# Minibinder design against an OmpR/PhoB-type domain-containing protein

The target is an OmpR/PhoB-type domain-containing protein from Coriobacteriia.

Target sequence: MRTNRTNIAITPAEAAELSSALFSSGSAAALELAPVFADIASGRLTAIELAVAGSQTSAAAEPIVIDGLAIDLASRTVKVSGAPVSLTPKEFDILAFLASNRGTVFSKEEIYRAVWQDEYLLDDSNIMAFVRKIRKKIEPEPDNPRYLLTVWGVGYKMAE

Starting binder: SRRERFERYLRQKQDDYREVLRLIEEQEAAGVDSEESKNYLSLMREIKTAIEVVIAALKKRLAQ

Here is the predicted structure of the unmutated complex.
Amino acid sequence: MRTNRTNIAITPAEAAELSSALFSSGSAAALELAPVFADIASGRLTAIELAVAGSQTSAAAEPIVIDGLAIDLASRTVKVSGAPVSLTPKEFDILAFLASNRGTVFSKEEIYRAVWQDEYLLDDSNIMAFVRKIRKKIEPEPDNPRYLLTVWGVGYKMAE
Amino acid sequence: SRRERFERYLRQKQDDYREVLRLIEEQEAAGVDSEESKNYLSLMREIKTAIEVVIAALKKRLAQ
């Protein structure tokens, strides 16, 4: 039953209690969820969706389409002019982040933080290399990109 | 590391706490006596208390 969904409303106090219990757990999954409930408690998030790994995502799982580039977040697939393109997991994560926020410029530091969810100290020079690899796979002319754009002196964005 | 992520997150929640306190003080100082103001203050005080619980939990986790 992949379409069986339940909506649950919780108060800030209930979210805080759940977060506290999750932070006390030794479970890796619990420790990844604890901050999510803390953000609900503090009002930074108002809703979340949980799904079994590998299942179909919510009704908002429409592909992101920019001219001939199609990105399916749910299946983690990319097509260019209808032809599938193979990306590594990190290449896909970077592309997906930028495409979900198309038109917004992100610095290397911002992209790294969003995709690795770790400290910036790890080497943001990898972002430039990843961008080059993504361009080779999705751009008709990688040296003259139309999808993944450089905003000189600022960072990178996806075309609108 | 996970520890460094939780330390950053603790700082964020401490900042959120200070902002919620500021918003409560600002609303109280305005002196508006309306149902909307009362509902807003009630919610903000609930969020304040919820953040206190989260901060305590994070500190406890980081002490382990």
């Amino acid at each position: 039953m992949r379409t069986n969904r339940t909506n649950i409303a919780i108060t800030p106090a209930e979210a805080a209690e759940l977060s506290s219990a999750l932070f006390s757990s030794g479970s890796a999954a619990a420790l990844e969820l604890a901050p999510v409930f803390a953000d609900i408690a503090s009002g930074r998030l108002t809703a979340i969706e949980l799904a079994v790994a590998g299942s179909q995502t919510s009704a908002a799982a429409e592909p992101i389409v920019i001219d001939g580039l199609a990105i399916d977040l749910a299946s983690r697939t990319v097509k260019v002019s209808g032809a599938p393109v193979s990306l590594t997991p990190k290449e896909f994560d970077i592309l997906a982040f930028l495409a979900s926020n198309r038109g917004t410029v992100f610095s290397k530091e911002e992209i790294y933080r969003a995709v690795w969810q770790d400290e910036y100290l790890l080497d943001d020079s990898n972002i430039m290399a990843f961008v080059r690899k993504i361009r080779k796979k999705i751009e008709p002319e990688p040296d003259n990109p139309r999808y993944l754009l450089t905003v000189w002196g600022v960072g990178y964005k996806m075309a609108e | 590391s996970r520890r460094e992520r939780f330390e950053r997150y603790l700082r964020q929640k401490q900042d959120d706490y200070r902002e919620v306190l500021r918003l409560i003080e600002e609303q109280e100082a305005a002196g508006v006596d309306s149902e909307e103001s009362k509902n807003y203050l009630s919610l903000m005080r609930e969020i304040k208390t919820a953040i206190e619980v989260v901060i305590a939990a994070l500190k406890k986790r980081l002490a382990q």

Every structure here is computed, and every verdict on binding is drawn from those models rather than measured.

## The helical face from Pro12 to Asp39

The first mutant pairs R2L with M44Q. Binder Arg2 rests against target Leu31, while Met44 has no stable partner. The pair is predicted to be tolerated, with no gain, and the parent stays. Leu2 only grazes target Leu31 and Gln44 makes no lasting contact, so neither site seems to bear much load.

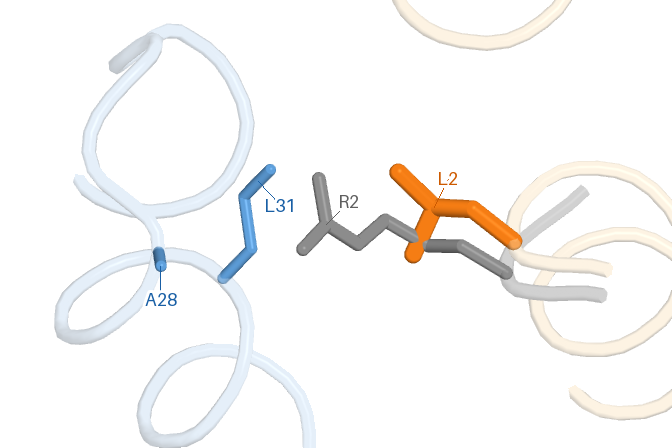
R2L near target Ala28 and Leu31, with the old side chain gray, the new one orange and target residues blue. Here and below, any dashes link polar atoms that lie close in one sampled model; only those that persist from model to model count as bonds in the text.

E46F and V54N alter the binder's second helix, where Glu46 lies against target Pro12 and Val54 against target Ala16 and Ala38. This mutant scores below the parent. No reliable pose emerges, but a polar amide plausibly fits poorly between two alanine methyl groups.

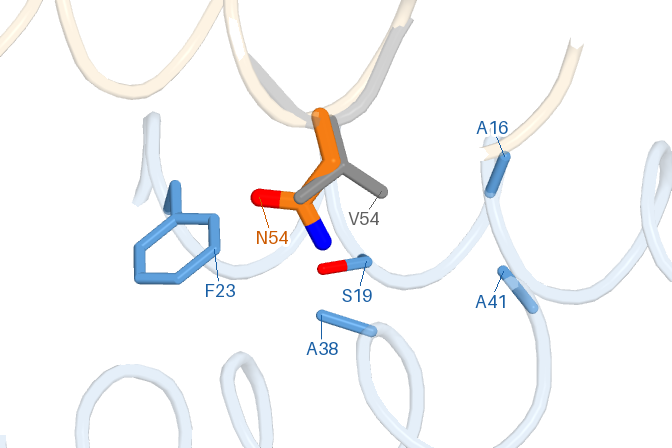
V54N laid onto the parent's pose, near target Ala16, Phe23 and Ala38.

Next come K13Y and A57L. Binder Lys13 forms a salt bridge with target Asp39 and a hydrogen bond with target Ser42, and Ala57 sits against target Ser20 and Phe23. The combination is predicted to be damaging. Its placement is uncertain; either the lost charge or crowding by leucine could be responsible.

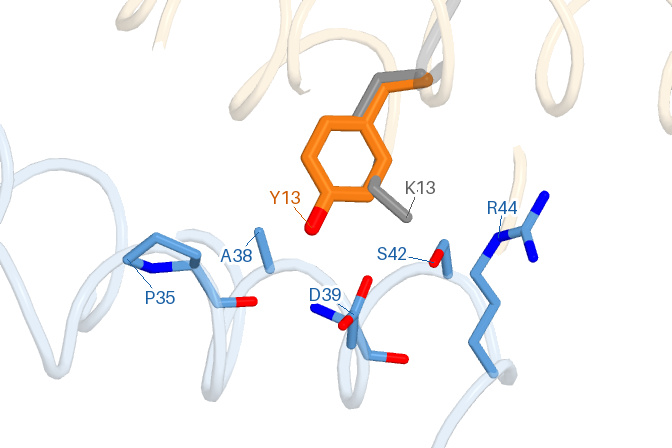
K13Y laid onto the parent's pose, near target Ala38, Asp39, Ser42 and Arg44.

V53F and L58Y put aromatic rings where the binder touches target Ala16 and Phe23, respectively. The modelled interaction gets weaker. Again there is no dependable pose, though the rings may be too bulky for closely packed helices.

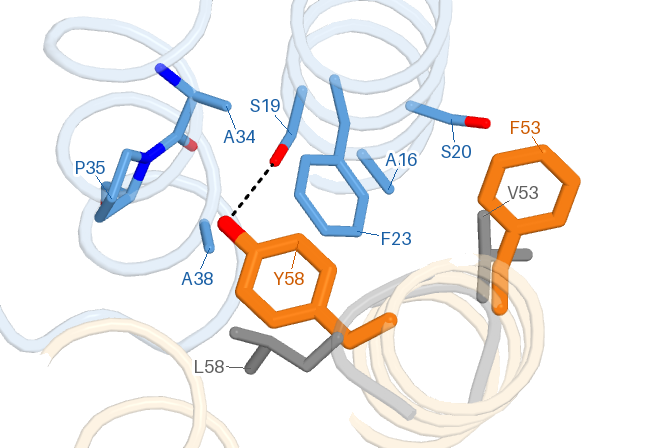
V53F and L58Y near target Ala16, Ser20 and Phe23.

Another mutant combines E19I, Q27L and L58M. Of the original residues, only Leu58 has a steady partner, target Phe23. The trio is predicted to bind more weakly, and the starting design remains the parent. With no trustworthy pose, the cause is unclear.

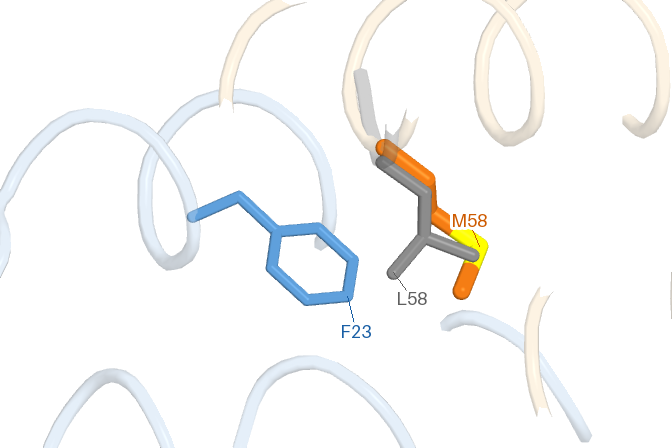
L58M beside target Phe23.

## Between Pro12 and Ser42

Q27L is now paired with I47R. Binder Gln27 has no regular contact, while Ile47 lies against target Pro12 and Ser42. The pair is predicted to be advantageous and becomes the parent. Arg47 touches target Ser42 and Gly43 and forms a salt bridge with target Glu110, while Leu27 brushes target Gly153 and Val154. Binder Asp16 also gains a salt bridge with target Arg113. The long, charged arginine probably helps by tying a second target surface into the interface.

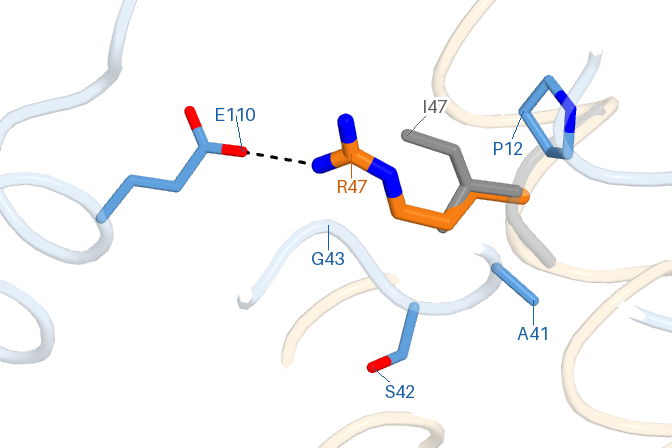
I47R near target Ser42, Gly43 and Glu110, with the old binder laid onto the new pose.

## The Glu110 and Val154 patch

L27A and Y40N shorten two binder residues facing this surface. Leu27 touches it lightly, whereas Tyr40 covers target Glu110 and Val154 and hydrogen-bonds to the glutamate. The mutant scores below the parent. Neither replacement keeps a steady contact, presumably for lack of reach, and binder Asp16 loses its bridge to target Arg113.

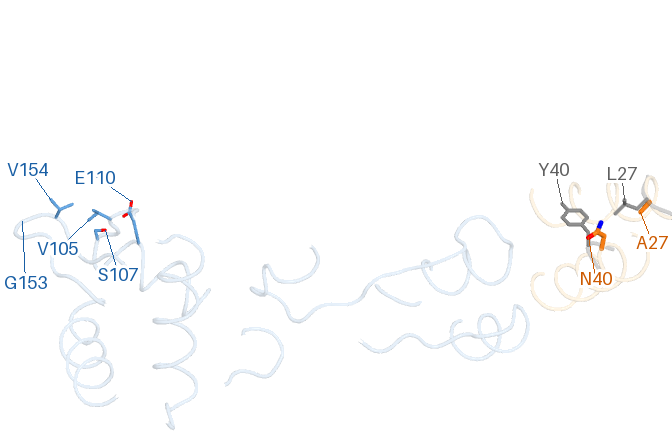
Y40N and L27A near target Glu110, Gly153 and Val154.

With E26D and M44Y, the affected binder residues are a glutamate near the like-charged target Glu109 and a methionine skimming target Glu110. Predicted binding is weaker. Asp26 withdraws from the like charge, but Tyr44 barely reaches target Glu110 and Val154, and binder Tyr40 loses its hydrogen bond. The added ring may disturb its neighbor.

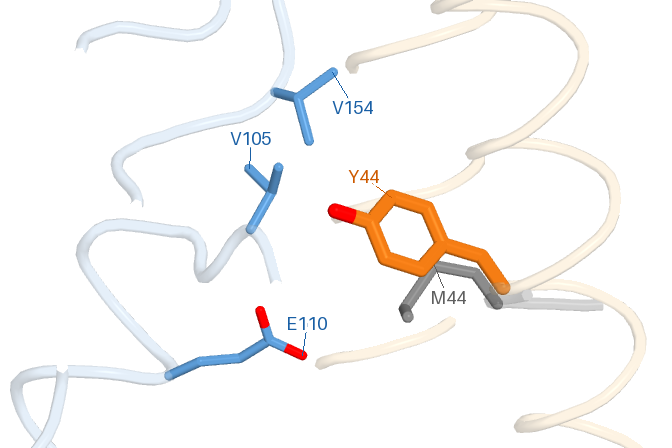
M44Y near target Val105, Glu110 and Val154.

L27V and Y40M offer hydrophobic substitutes for binder Leu27, near target Gly153, and Tyr40, on target Glu110 and Val154. These mutations are predicted to be damaging. Both positions lose contact, and the bridge from binder Asp16 to target Arg113 disappears. Hydrophobicity alone seems unable to replace tyrosine's ring and hydroxyl.

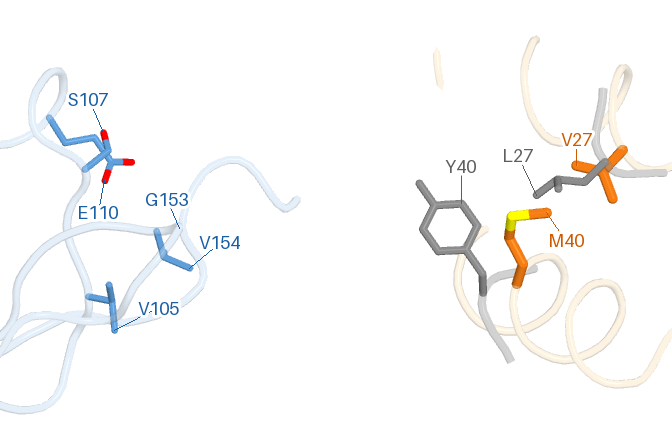
Y40M and L27V near target Glu110, Gly153 and Val154.

## Around Asp39 and Ser42

K13F replaces the binder's partner for target Asp39, and E46I replaces a glutamate just touching target Pro12. The modelled interaction weakens. Ile46 settles against the proline and Phe13 against target Ala38, Asp39 and Ser42, but the lysine's salt bridge and hydrogen bond are gone. Binder Asp16 also loses its hydrogen bond to target Ser42. The nonpolar packing apparently cannot repay these losses.

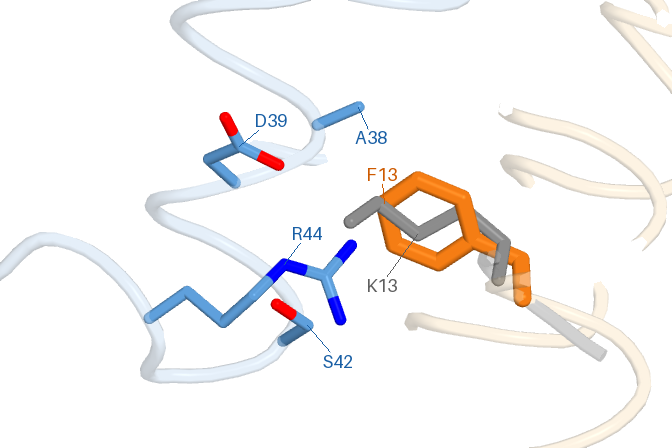
K13F near target Ala38, Asp39, Ser42 and Arg44.

K13L and R47M neutralize the binder residues that pair with target Asp39 and Glu110. This mutant scores far below the parent. It has no credible pose, consistent with removing two electrostatic anchors at once.

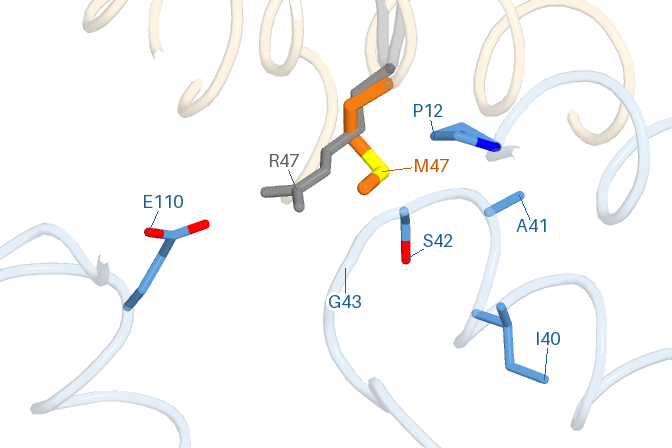
R47M laid onto the parent's pose, near target Pro12, Ser42 and Glu110.

## Glu109, Pro35 and Phe23

E19I and L58M return on the present parent, where binder Glu19 presses against the like-charged target Glu109 and Leu58 against target Phe23. The mutant is predicted to bind more tightly, and both mutations are kept. Ile19 lightly touches target Glu109 and Arg113, probably relieving repulsion, while Met58 stays on target Phe23. Binder Leu23 gains target Ser107, although the binder's N-terminal contacts with target Leu31 and Glu32 lapse. This design differs from the earlier E19I, Q27L, L58M mutant only by I47R, so the arginine accounts for their different outcomes.

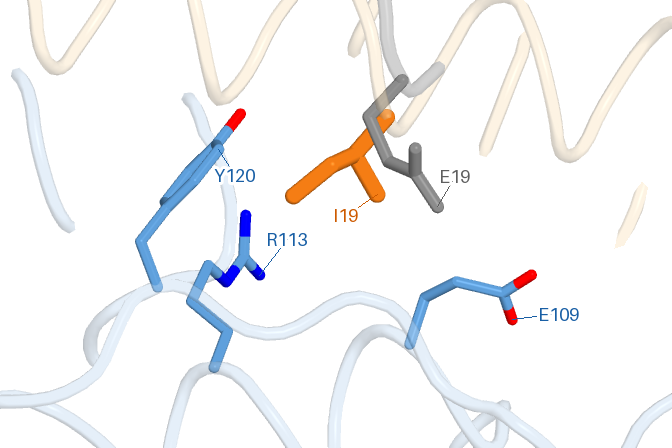
E19I near target Glu109, Arg113 and Tyr120.

Y9M and Y40T remove two binder tyrosines, one on target Pro35 and the other on target Val105, Glu110 and Val154. The pair is predicted to be severely damaging. Met9 still meets the proline, but Thr40 has no steady contact and binder Glu36 leaves target Val151. The missing Tyr40 is the likelier cause.

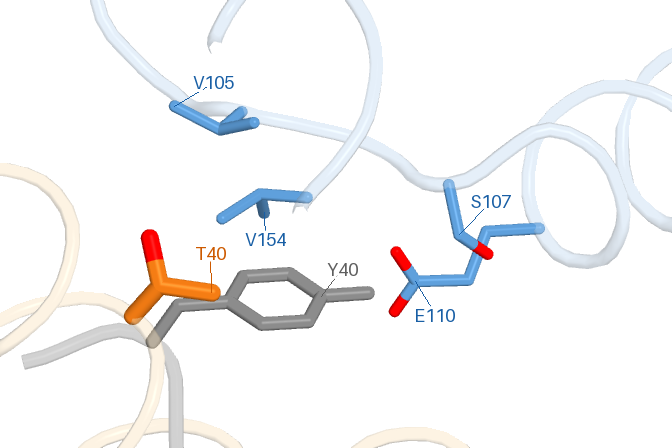
Y40T near target Val105, Glu110 and Val154.

R2L, Y9H and M44Q are tested together. Binder Arg2 now lacks a partner, Tyr9 rests on target Pro35, and Met44 grazes target Glu110. The trio scores above the parent and replaces it. Contacts at these sites hardly change, leaving the gain unexplained locally. Elsewhere, binder Arg47 regains target Ser42 and Arg61 hydrogen-bonds to the backbone of target Phe23 and Ser25, which suggests a small reseating.

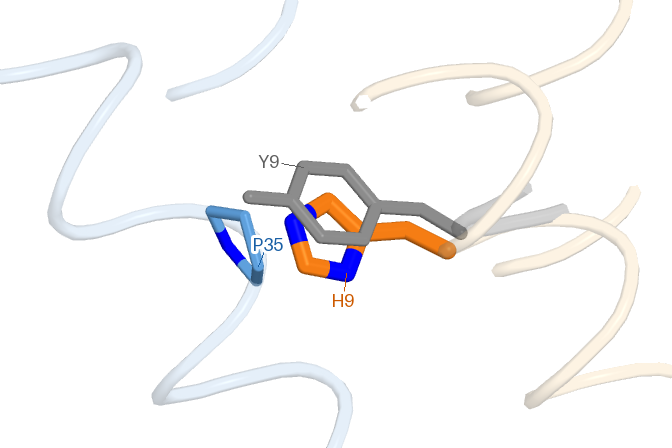
Y9H beside target Pro35.

F6I changes a binder ring lying on target Phe23, and V20T a valine with no steady target contact. The modelled interaction gets stronger, so both carry forward. Ile6 barely meets target Phe23, Thr20 has no partner, and binder Leu2 now rests on target Leu31. The smaller residue at position 6 may let the helix end settle, but the contacts give no firm explanation.

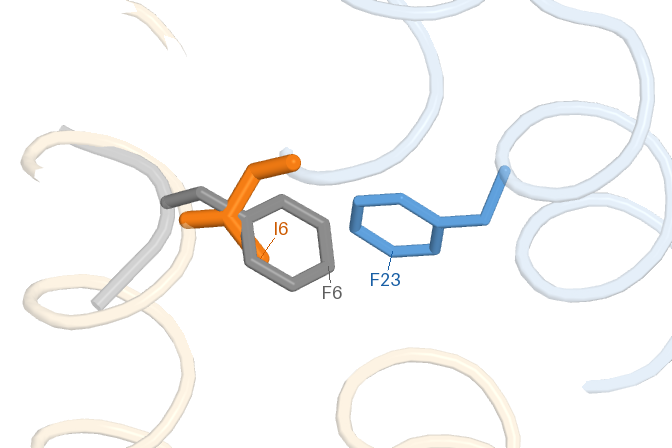
F6I beside target Phe23.

## The charged residues Asp39, Glu110 and Lys157

K13L is combined with the reversion I19E. Binder Lys13 still bridges to target Asp39, and Ile19 now lies on target Leu122. The mutant is predicted to bind much more weakly. Leu13 only skims target Ala38 and Ser42, Glu19 has no stable contact, and binder Asp16 loses target Arg113. Giving up both a salt bridge and a hydrophobic contact probably loosens the first helix.

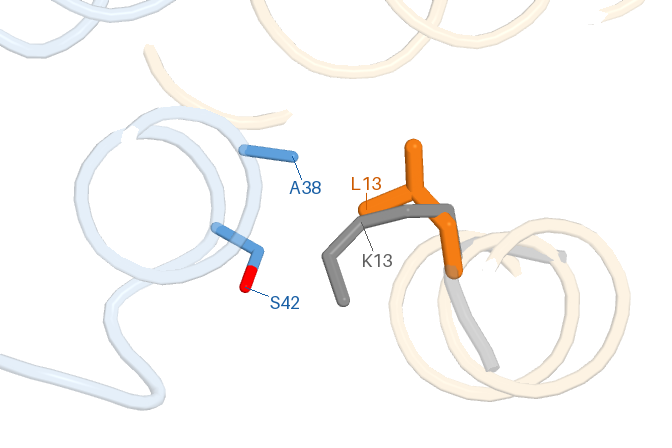
K13L near target Ala38 and Ser42, with the old binder laid onto the new pose.

E36D, Y40K and A57Q span the second helix. Binder Glu36 bridges to target Lys157, Tyr40 covers target Val105, Glu110 and Val154, and Ala57 touches target Ser20. The mutant scores far below the parent. Yet Asp36 keeps its contacts, Lys40 bridges to target Glu110 and bonds to the target Val105 backbone, and Gln57 hydrogen-bonds to target Ser24. Binder Arg47 loses target Ser42, and Arg61 loses target Leu31. The missing ring or a crowded position 57 may outweigh the new polar bonds, though the contacts do not settle it.

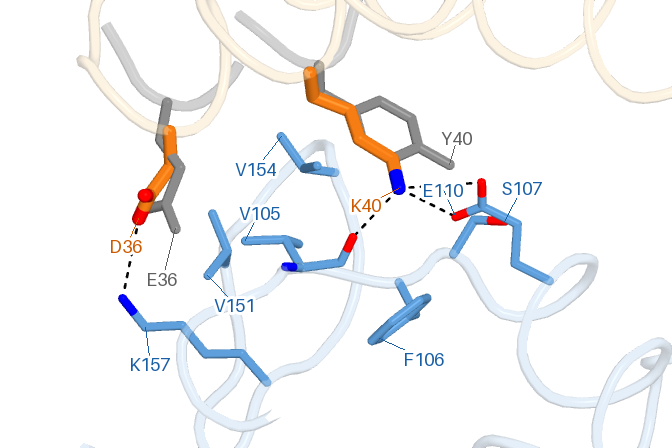
Y40K and E36D near target Val105, Glu110, Val154 and Lys157.

## What the target wants

The best design carries R2L, F6I, Y9H, E19I, V20T, Q27L, M44Q, I47R and L58M. It scores far above the start, with a confidently predicted interface.

Final binder: SLRERIERHLRQKQDDYRITLRLIEELEAAGVDSEESKNYLSLQRERKTAIEVVIAAMKKRLAQ

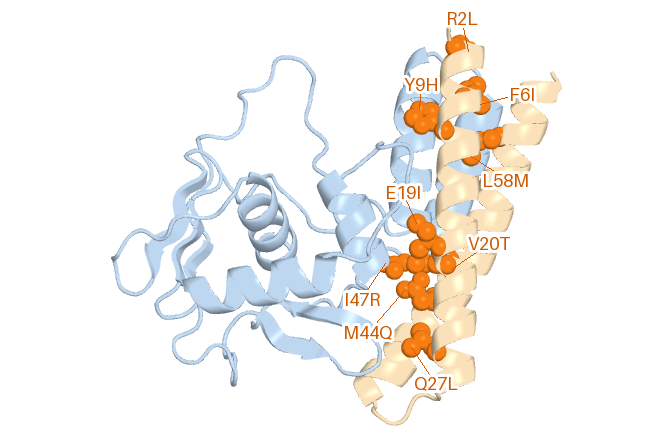
The final complex, with the target pale blue, the binder pale orange and changed side chains as orange spheres.

The predictions favor a binder that spans both the target's helical face and its Glu110 patch. The best evidence is for binder Arg47, long and positive enough to pair with target Glu110. Lys13 appears to supply a needed charge for target Asp39, and Tyr40 a ring and hydroxyl for target Val105, Val154 and Glu110. Every mutant replacing either scores lower, although each carries other mutations too. Binder Asp16, bridging to target Arg44 and Arg113, and Glu36, bridging to target Lys157, complete the main charge network.

On the helical face, the models favor compact nonpolar residues at binder positions 50, 53, 54 and 57, with methionine at 58 against target Phe23 and isoleucine at 19 near target Leu122. They argue against an acid at 19, added bulk or polarity along the closely packed stretch of the second helix, and trading the charged anchors for hydrophobic packing.